Researcher: The target is serine acetyltransferase from Enterobacterales: MNRKLNSKFGIDIELGAVIGYGLDIPHHMGIVITKKARIGCNLSLKQNTTVGNKQGLKEDDFIIIGNNVDIGANTCIIGSITIGDNVIIGAMSFVNKSIPANSIYITKKTSEVIPVINHKKWD

The starting nanobody, numbered sequentially like the target, is: QVQLQESGGGLVQAGGSLRLSCAVSGSIFNLLLLGWYRQAPGKQREFVASIFSNGYTEYRDSVKGRFTISRDNAKNTVYLQMNSLKPEDTAVYYCNALLSDPDDTNTRKRYWGQGTQVTVSS

A model of the two together, with the target as the first chain:
């Protein structure tokens, strides 16, 4: 089952993961879910998103996700943590802490514009 | 910082029922699961049931359909309803809690109660 999903849809859900009804994967590319995931109903999971634990999994390495959670694209969820019901996680997030129910997880991002030093490229 | 107190054990005839309770005190913000293990004399401690922080439950195959784990969040109590008890269910039953470390979520701590004896007579 997992290999068939991986080859056709770019989805890698390890055997052993438990996911409730209503899983929504609008863009099927780059999805990884560890066998230690215990996920409720109505998860929405955007592309390039990992629900994963550290390599060399220990018996107690669980990621628990409640119901009606929305996970934005390009997000990495790592560690033995609990994400409560009705949580919204913004795109491009690194999540390594538990999130209470009914929360919005926002990663503030800082960008800089720096001139290119090699002027040959701009001639 | 989590403390667990079991109650509800005792002597029961085969086919009978018992309900174990485990009162949970202390900080459970980073709770992963609550569960029950058991240990019969001369045997290794074995998994019985767990309830994850999201409400999902898992059971040892030999107790499926007979045992039910549940949680009352208002009372901070986890229960194990044990029906259709068999002599092979005789053991000390231990409540446990698994929490992640709030400062390092790659580290987990497991806390155990002192155990409550369940004896099923034939």
């Amino acid at each position: 089952m997992n290999r068939k999903l991986n080859s056709k849809f770019g989805i890698d859900i390890e055997l052993g993961a438990v996911i409730g009804y209503g899983l929504d994967i609008p863009h099927h590319m780059g999805i990884v879910i560890t066998k230690k995931a215990r996920i409720g109903c109505n998860l929405s999971l955007k592309q390039n998103t990992t629900v994963g634990n550290k390599q060399g999994l220990k018996e107690d390495d669980f990621i628990i996700i409640g119901n009606n959670v929305d996970i934005g694209a390009n997000t990495c969820i790592i560690g033995s943590i609990t994400i409560g019901d009705n949580v919204i996680i913004g795109a491009m997030s690194f999540v390594n802490k538990s999130i209470p129910a009914n929360s919005i997880y926002i990663t503030k991002k800082t960008s800089e514009v720096i001139p290119v030093i090699n002027h040959k490229k701009w001639d | 910082q989590v403390q667990l107190q079991e109650s509800g054990g005792g002597l029961v005839q085969a086919g009978g029922s018992l309900r174990l309770s485990c009162a949970v005190s202390g900080s459970i913000f980073n709770l992963l699961l609550l569960g029950w293990y058991r240990q019969a004399p001369g045997k290794q401690r074995e998994f019985v049931a767990s309830i994850f922080s999201n409400g999902y439950t898992e059971y040892r195959d030999s107790v499926k359909g007979r045992f039910t784990i549940s949680r009352d969040n208002a009372k901070n109590t986890v229960y194990l309803q044990m029906n259709s008890l068999k002599p092979e269910d005789t053991a000390v039953y231990y409540c446990n809690a698994l929490l992640s470390d709030p400062d390092d979520t790659n580290t987990r701590k497991r806390y155990w109660g002192q155990g409550t004896q369940v004896t099923v007579s034939s």

Modeller: All structures and binding effects here are predicted from computer-generated interfaces, not measured.

Researcher: The binder's T105 hydrogen-bonds to the target backbone at S80 and N96 and rests against I81. What does T to K at position 105 do to affinity?

Modeller: It sharply lowers predicted affinity. No reliable pose emerges, but lysine may be too long for this close backbone approach.

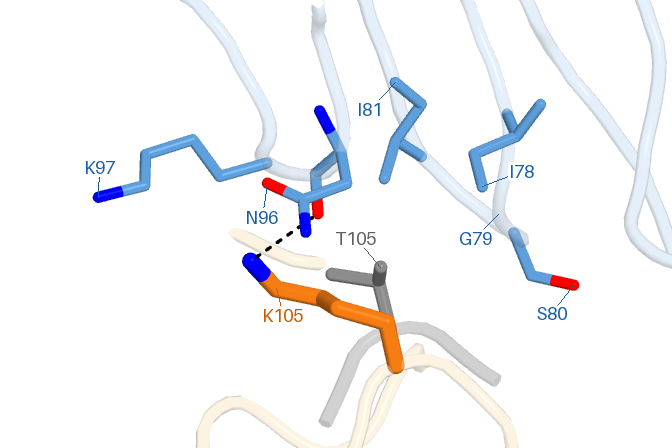
T to K at position 105, with the old side chain gray, the new one orange, and target residues including S80, I81 and N96 blue. In every panel, a dashed line is a polar contact in that particular model; the text follows the consensus of the predictions, so the two can differ.

Researcher: The binder's L32 nestles against target I64, S80 and I81. True or false: L to V at position 32 loosens binding.

Modeller: True, it is predicted to bind less tightly. Its placement is uncertain, though shorter valine may underfill this hydrophobic patch.

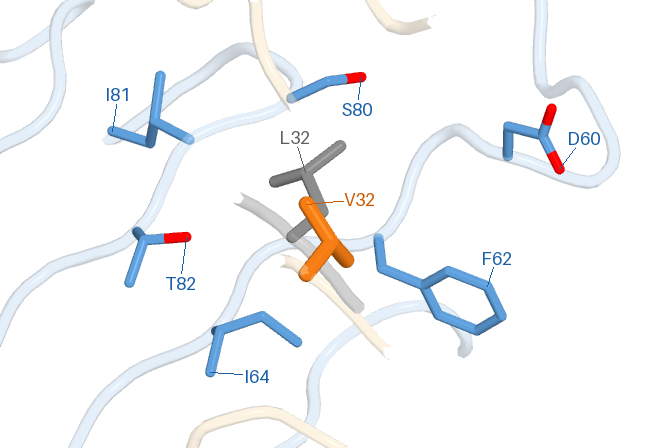
L to V at position 32, near target I64, S80 and I81.

Researcher: The binder's L31 backbone bonds to target T82, L32 covers that patch, and R110 pairs with target D60. Is binding likely to be reinforced by L to A at position 31, L to P at 32 and R to Q at 110?

Modeller: No, it is expected to be badly undermined. With no dependable pose, I cannot separate lost packing, proline's rigidity and lost charge.

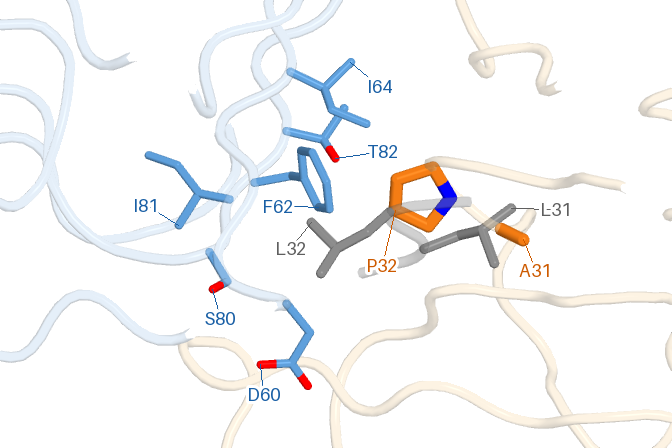
L to A at position 31 and L to P at 32, near target I64, I81 and T82.

Researcher: Evaluate R to Y at position 110, where the binder salt-bridges to target D60: better, worse or equivalent?

Modeller: A far worse predicted binder. The pose is unresolved, but neutral tyrosine cannot form a salt bridge, which may explain it.

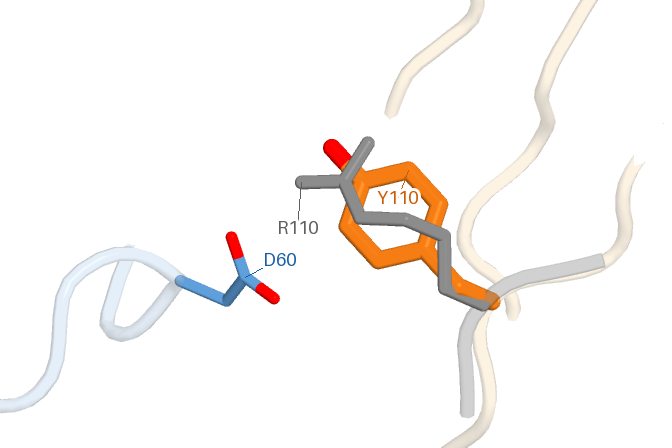
R to Y at position 110, overlaid on the parent's pose beside target D60.

Researcher: The binder's F52 lies against target R38, F62 and I64, while T105 bonds to target S80 and N96. Should we expect improvement from F to Y at position 52 with T to L at 105?

Modeller: No, expect a steep decline. There is no trustworthy pose, and added bulk at either site could be responsible.

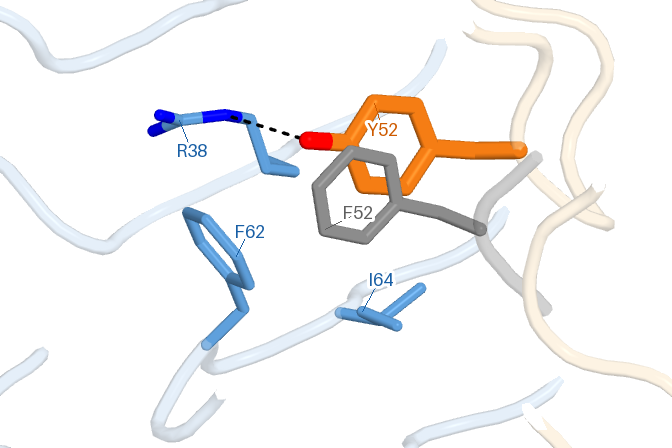
F to Y at position 52, near target R38, F62 and I64.

Researcher: The binder's S100 hydrogen-bonds to the target's S80 backbone. Describe how a candidate with S to Q at position 100 binds.

Modeller: Much more weakly than the parent, by prediction. Its contacts are uncertain; glutamine may overshoot a bond that short serine just fits.

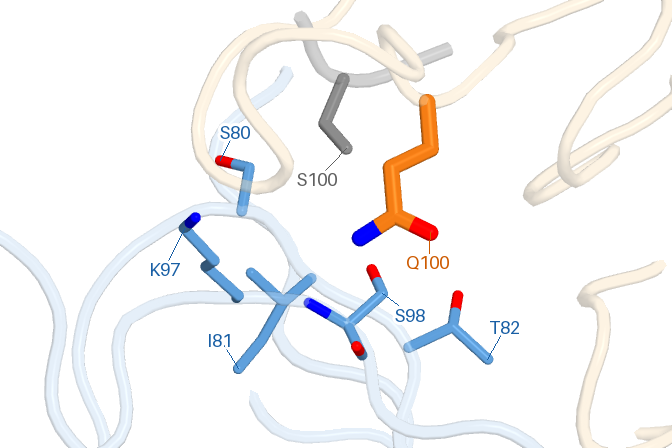
S to Q at position 100, overlaid on the parent's pose near target S80, I81 and T82.

Researcher: The binder's F29 touches target P100, and F52 meets target R38, F62 and I64. What do F to W at position 29 and F to V at 52 do to affinity?

Modeller: They greatly lower computed affinity, leaving no convincing pose. Losing the ring at 52 is a plausible cause, but neither replacement is isolated.

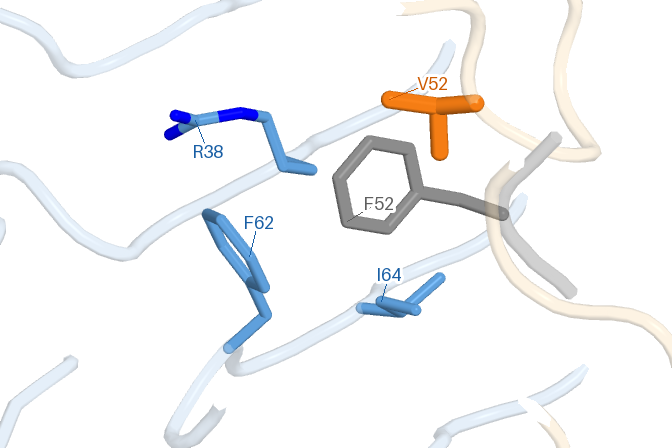
F to V at position 52, near target R38, F62 and I64.

Researcher: True or false: F to I at position 52 alone, on that same patch, weakens binding.

Modeller: True, and the predicted loss is large. No pose is settled, but hydrophobicity alone seems insufficient; the flat ring's shape probably matters.

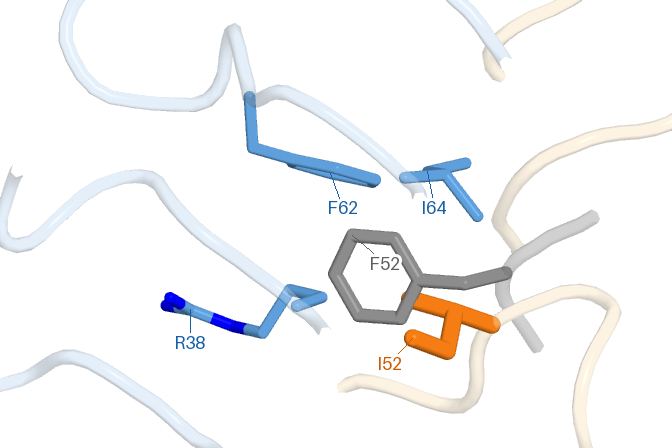
F to I at position 52, near target R38, F62 and I64.

Researcher: The binder's Y56 contacts target V18 and R38, and T105 meets target S80, I81 and N96. Are Y to M at position 56 and T to S at 105 likely to reinforce binding?

Modeller: Yes, reinforcement is predicted, and this becomes the parent. M56 keeps both contacts and adds target I39. S105 retains both hydrogen bonds with less packing, and binder N30 gains a bond to target S98. Flexible methionine, smaller serine or both may fit better.

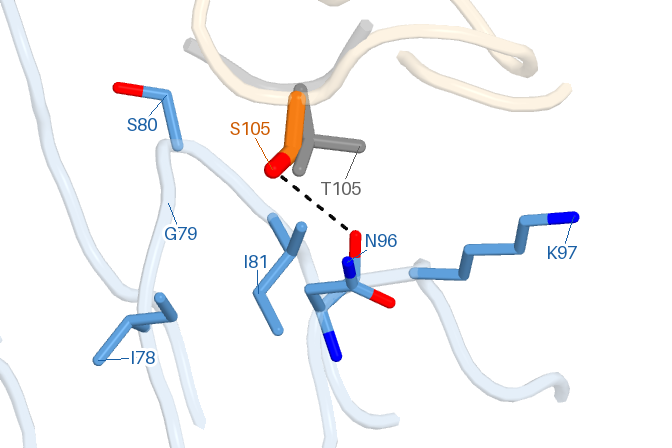
T to S at position 105, near target S80, I81 and N96.

Researcher: The binder's S53 bonds to target T82, N106 grazes target G79, and R108 salt-bridges to target D61 near K58. Evaluate S to Y at position 53, N to E at 106 and R to I at 108.

Modeller: A far worse binder in the prediction, without a clear pose. Tyrosine may crowd T82, and the more negative loop may suit the target's D60 and D61 poorly.

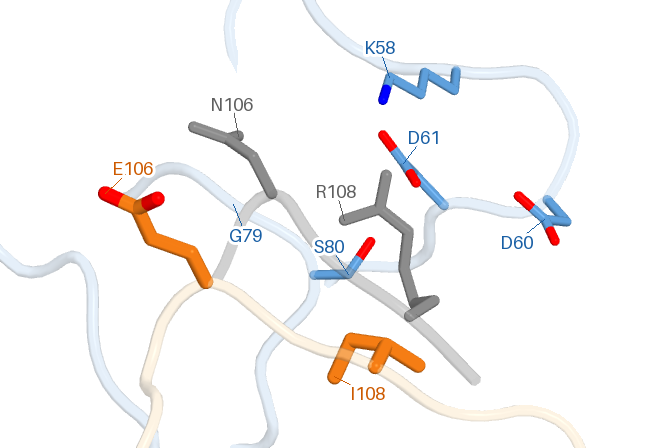
N to E at position 106 and R to I at 108, overlaid on the parent's pose near target D60, D61 and G79.

Researcher: The binder's F29 now lacks a steady contact, N30 bonds to target S98, and R108 pairs with target D61. Should F to S at position 29, N to Y at 30 and R to K at 108 improve binding?

Modeller: Yes, improvement is expected, and all three carry forward. Y30 leans on target S98, while K108 bridges to both target D60 and D61 without arginine's close approach to positive K58. Binder L31 loses its bond to target T82. Better charge pairing may help, though lysine's share is not isolated.

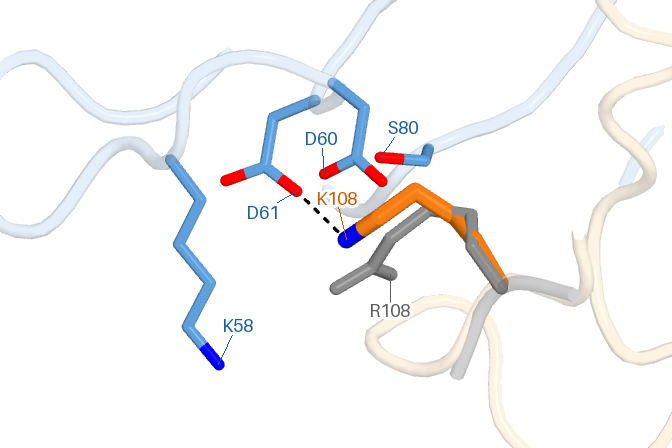
R to K at position 108, near target K58, D60 and D61.

Researcher: The binder's S105 bonds to the target backbone at S80 and N96. Describe binding after S to G at position 105.

Modeller: It is predicted to be tighter, making this the parent. G105 bonds to both residues through its own backbone, probably because having no side chain lets the loop settle closely.

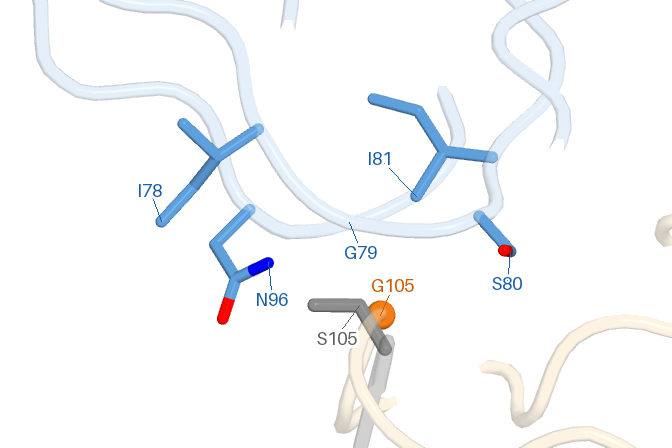
S to G at position 105, near target G79, S80 and N96.

Researcher: The binder's L31 brushes target T82, and F52 covers target R38, F62 and I64. What do L to T at position 31 and F to W at 52 do to affinity?

Modeller: Predicted affinity falls sharply, and the pose is unreliable. Tryptophan may be too large, although threonine could also contribute.

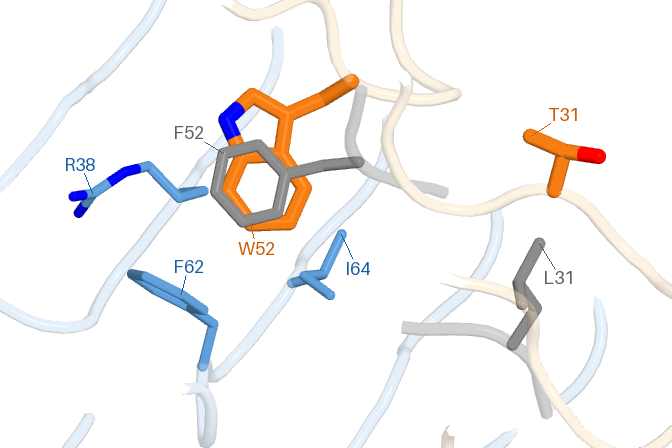
L to T at position 31 and F to W at 52, with target R38, F62 and I64.

Researcher: The binder's Y30 meets target S98, M56 meets target V18, R38 and I39, and G105 bonds to target S80 and N96. True or false: reverting Y to N at position 30, M to Y at 56 and G to T at 105 weakens binding.

Modeller: True, modelled binding is weaker. N30 only skims S98, yet Y56 bonds to the target backbone at G20 and I39, and T105 adds packing on target G79 and I81. Given those gains, the contacts do not readily explain the decline.

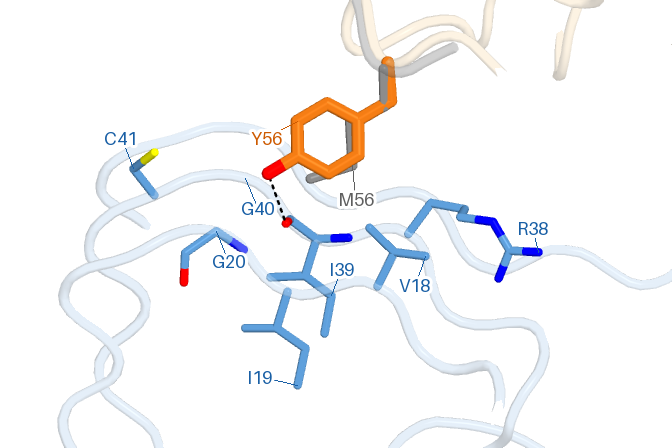
M to Y at position 56, near target V18, G20 and I39.

Researcher: The binder's N54 bonds to the target backbone at R38 and I65, beside F52's patch, and Y30 touches target S98. Are Y to H at position 30, F to Y at 52 and N to V at 54 likely to reinforce binding?

Modeller: No, severe weakening is predicted. H30 hardly reaches S98, while Y52 keeps its packing and bonds to R38. V54 touches target I64, I65 and G66 but loses asparagine's hydrogen bonds, one plausible cost among the three replacements.

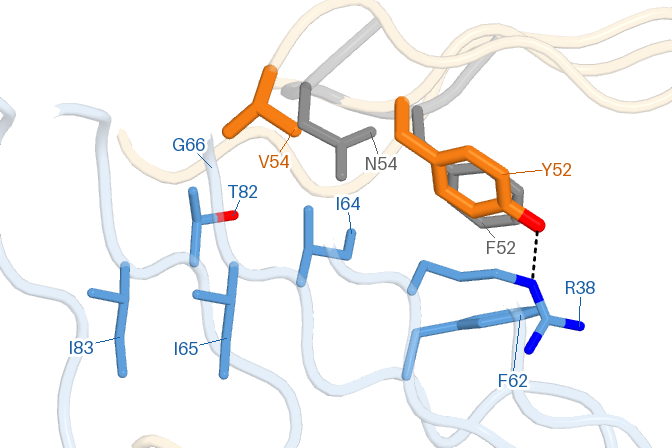
F to Y at position 52 and N to V at 54, near target R38, I64 and I65.

Researcher: The binder's L32 now sits against target S80 and I81. Evaluate L to F at position 32.

Modeller: A much worse predicted binder. The ring adds target F62 and I64, while target S98 loses binder Y30 and bonds to binder P102. The extra bulk may displace the loops, so more contact need not mean better fit.

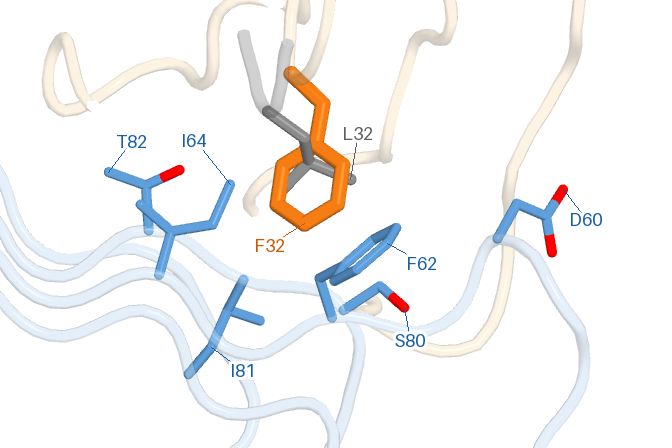
L to F at position 32, near target F62, I64, S80 and I81.

Researcher: The binder's L31 only grazes target T82. If we introduce L to S at position 31, should we expect improvement?

Modeller: No, expect a decline. Serine also grazes T82, but binder L33 leaves target F62 and binder S100 loses its bond to target S80, despite gains elsewhere. Leucine may support the loop arrangement indirectly.

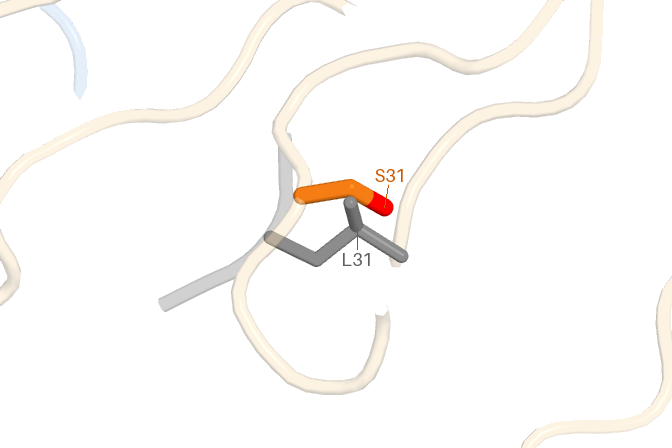
L to S at position 31, with no target residue close enough to draw.

Researcher: The binder's L31 skims target T82, S53 bonds to it, and G105 pairs with target S80 and N96. Describe binding with L to H at position 31, S to I at 53 and G to S at 105.

Modeller: Far weaker than the parent's, as computed. H31 remains marginal, I53 trades the hydrogen bond for packing on target I64 and T82, and S105 gives up backbone-to-backbone pairing with N96. Each could contribute.

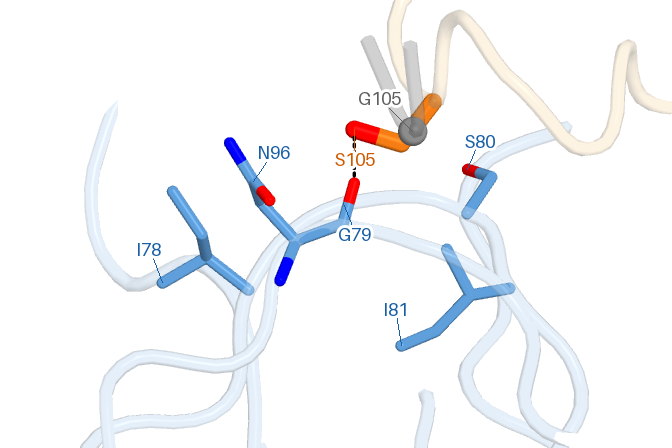
G to S at position 105, near target G79, S80 and N96.

Researcher: Which candidate is best overall?

Modeller: The one carrying F to S at position 29, N to Y at 30, Y to M at 56, T to G at 105 and R to K at 108: QVQLQESGGGLVQAGGSLRLSCAVSGSISYLLLLGWYRQAPGKQREFVASIFSNGMTEYRDSVKGRFTISRDNAKNTVYLQMNSLKPEDTAVYYCNALLSDPDDGNTKKRYWGQGTQVTVSS

It is predicted to bind far better than the start, with moderate confidence in its interface.

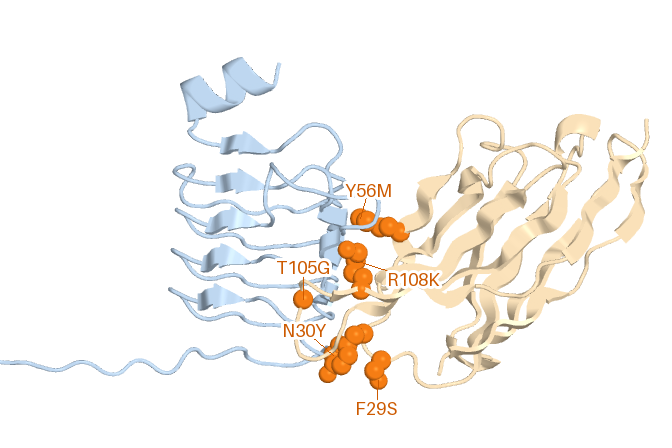
The final complex, with the target pale blue, the binder pale orange and side chains differing from the start as orange spheres.

Researcher: What does this target want from a binder?

Modeller: The predictions favor closely sized hydrophobic groups: phenylalanine at 52 against target R38, F62 and I64, and leucine at 32 against target S80 and I81. Around them, they favor small hydrogen-bonding side chains at binder S53, N54 and S100, and glycine at 105 for backbone pairing.

Lysine at 108 complements target D60 and D61, although it, M56 and Y30 are supported only in combinations. Binder L33, L98 and E58 also make contacts, E58 through a salt bridge to target R38, but none is varied.

The predictions disfavor bulk at 100 or 105, resizing 32 or 52, and candidates that trade polar anchors for hydrophobic groups. They also favor keeping binder L31 and R110, even though neither is a main contact in the final interface.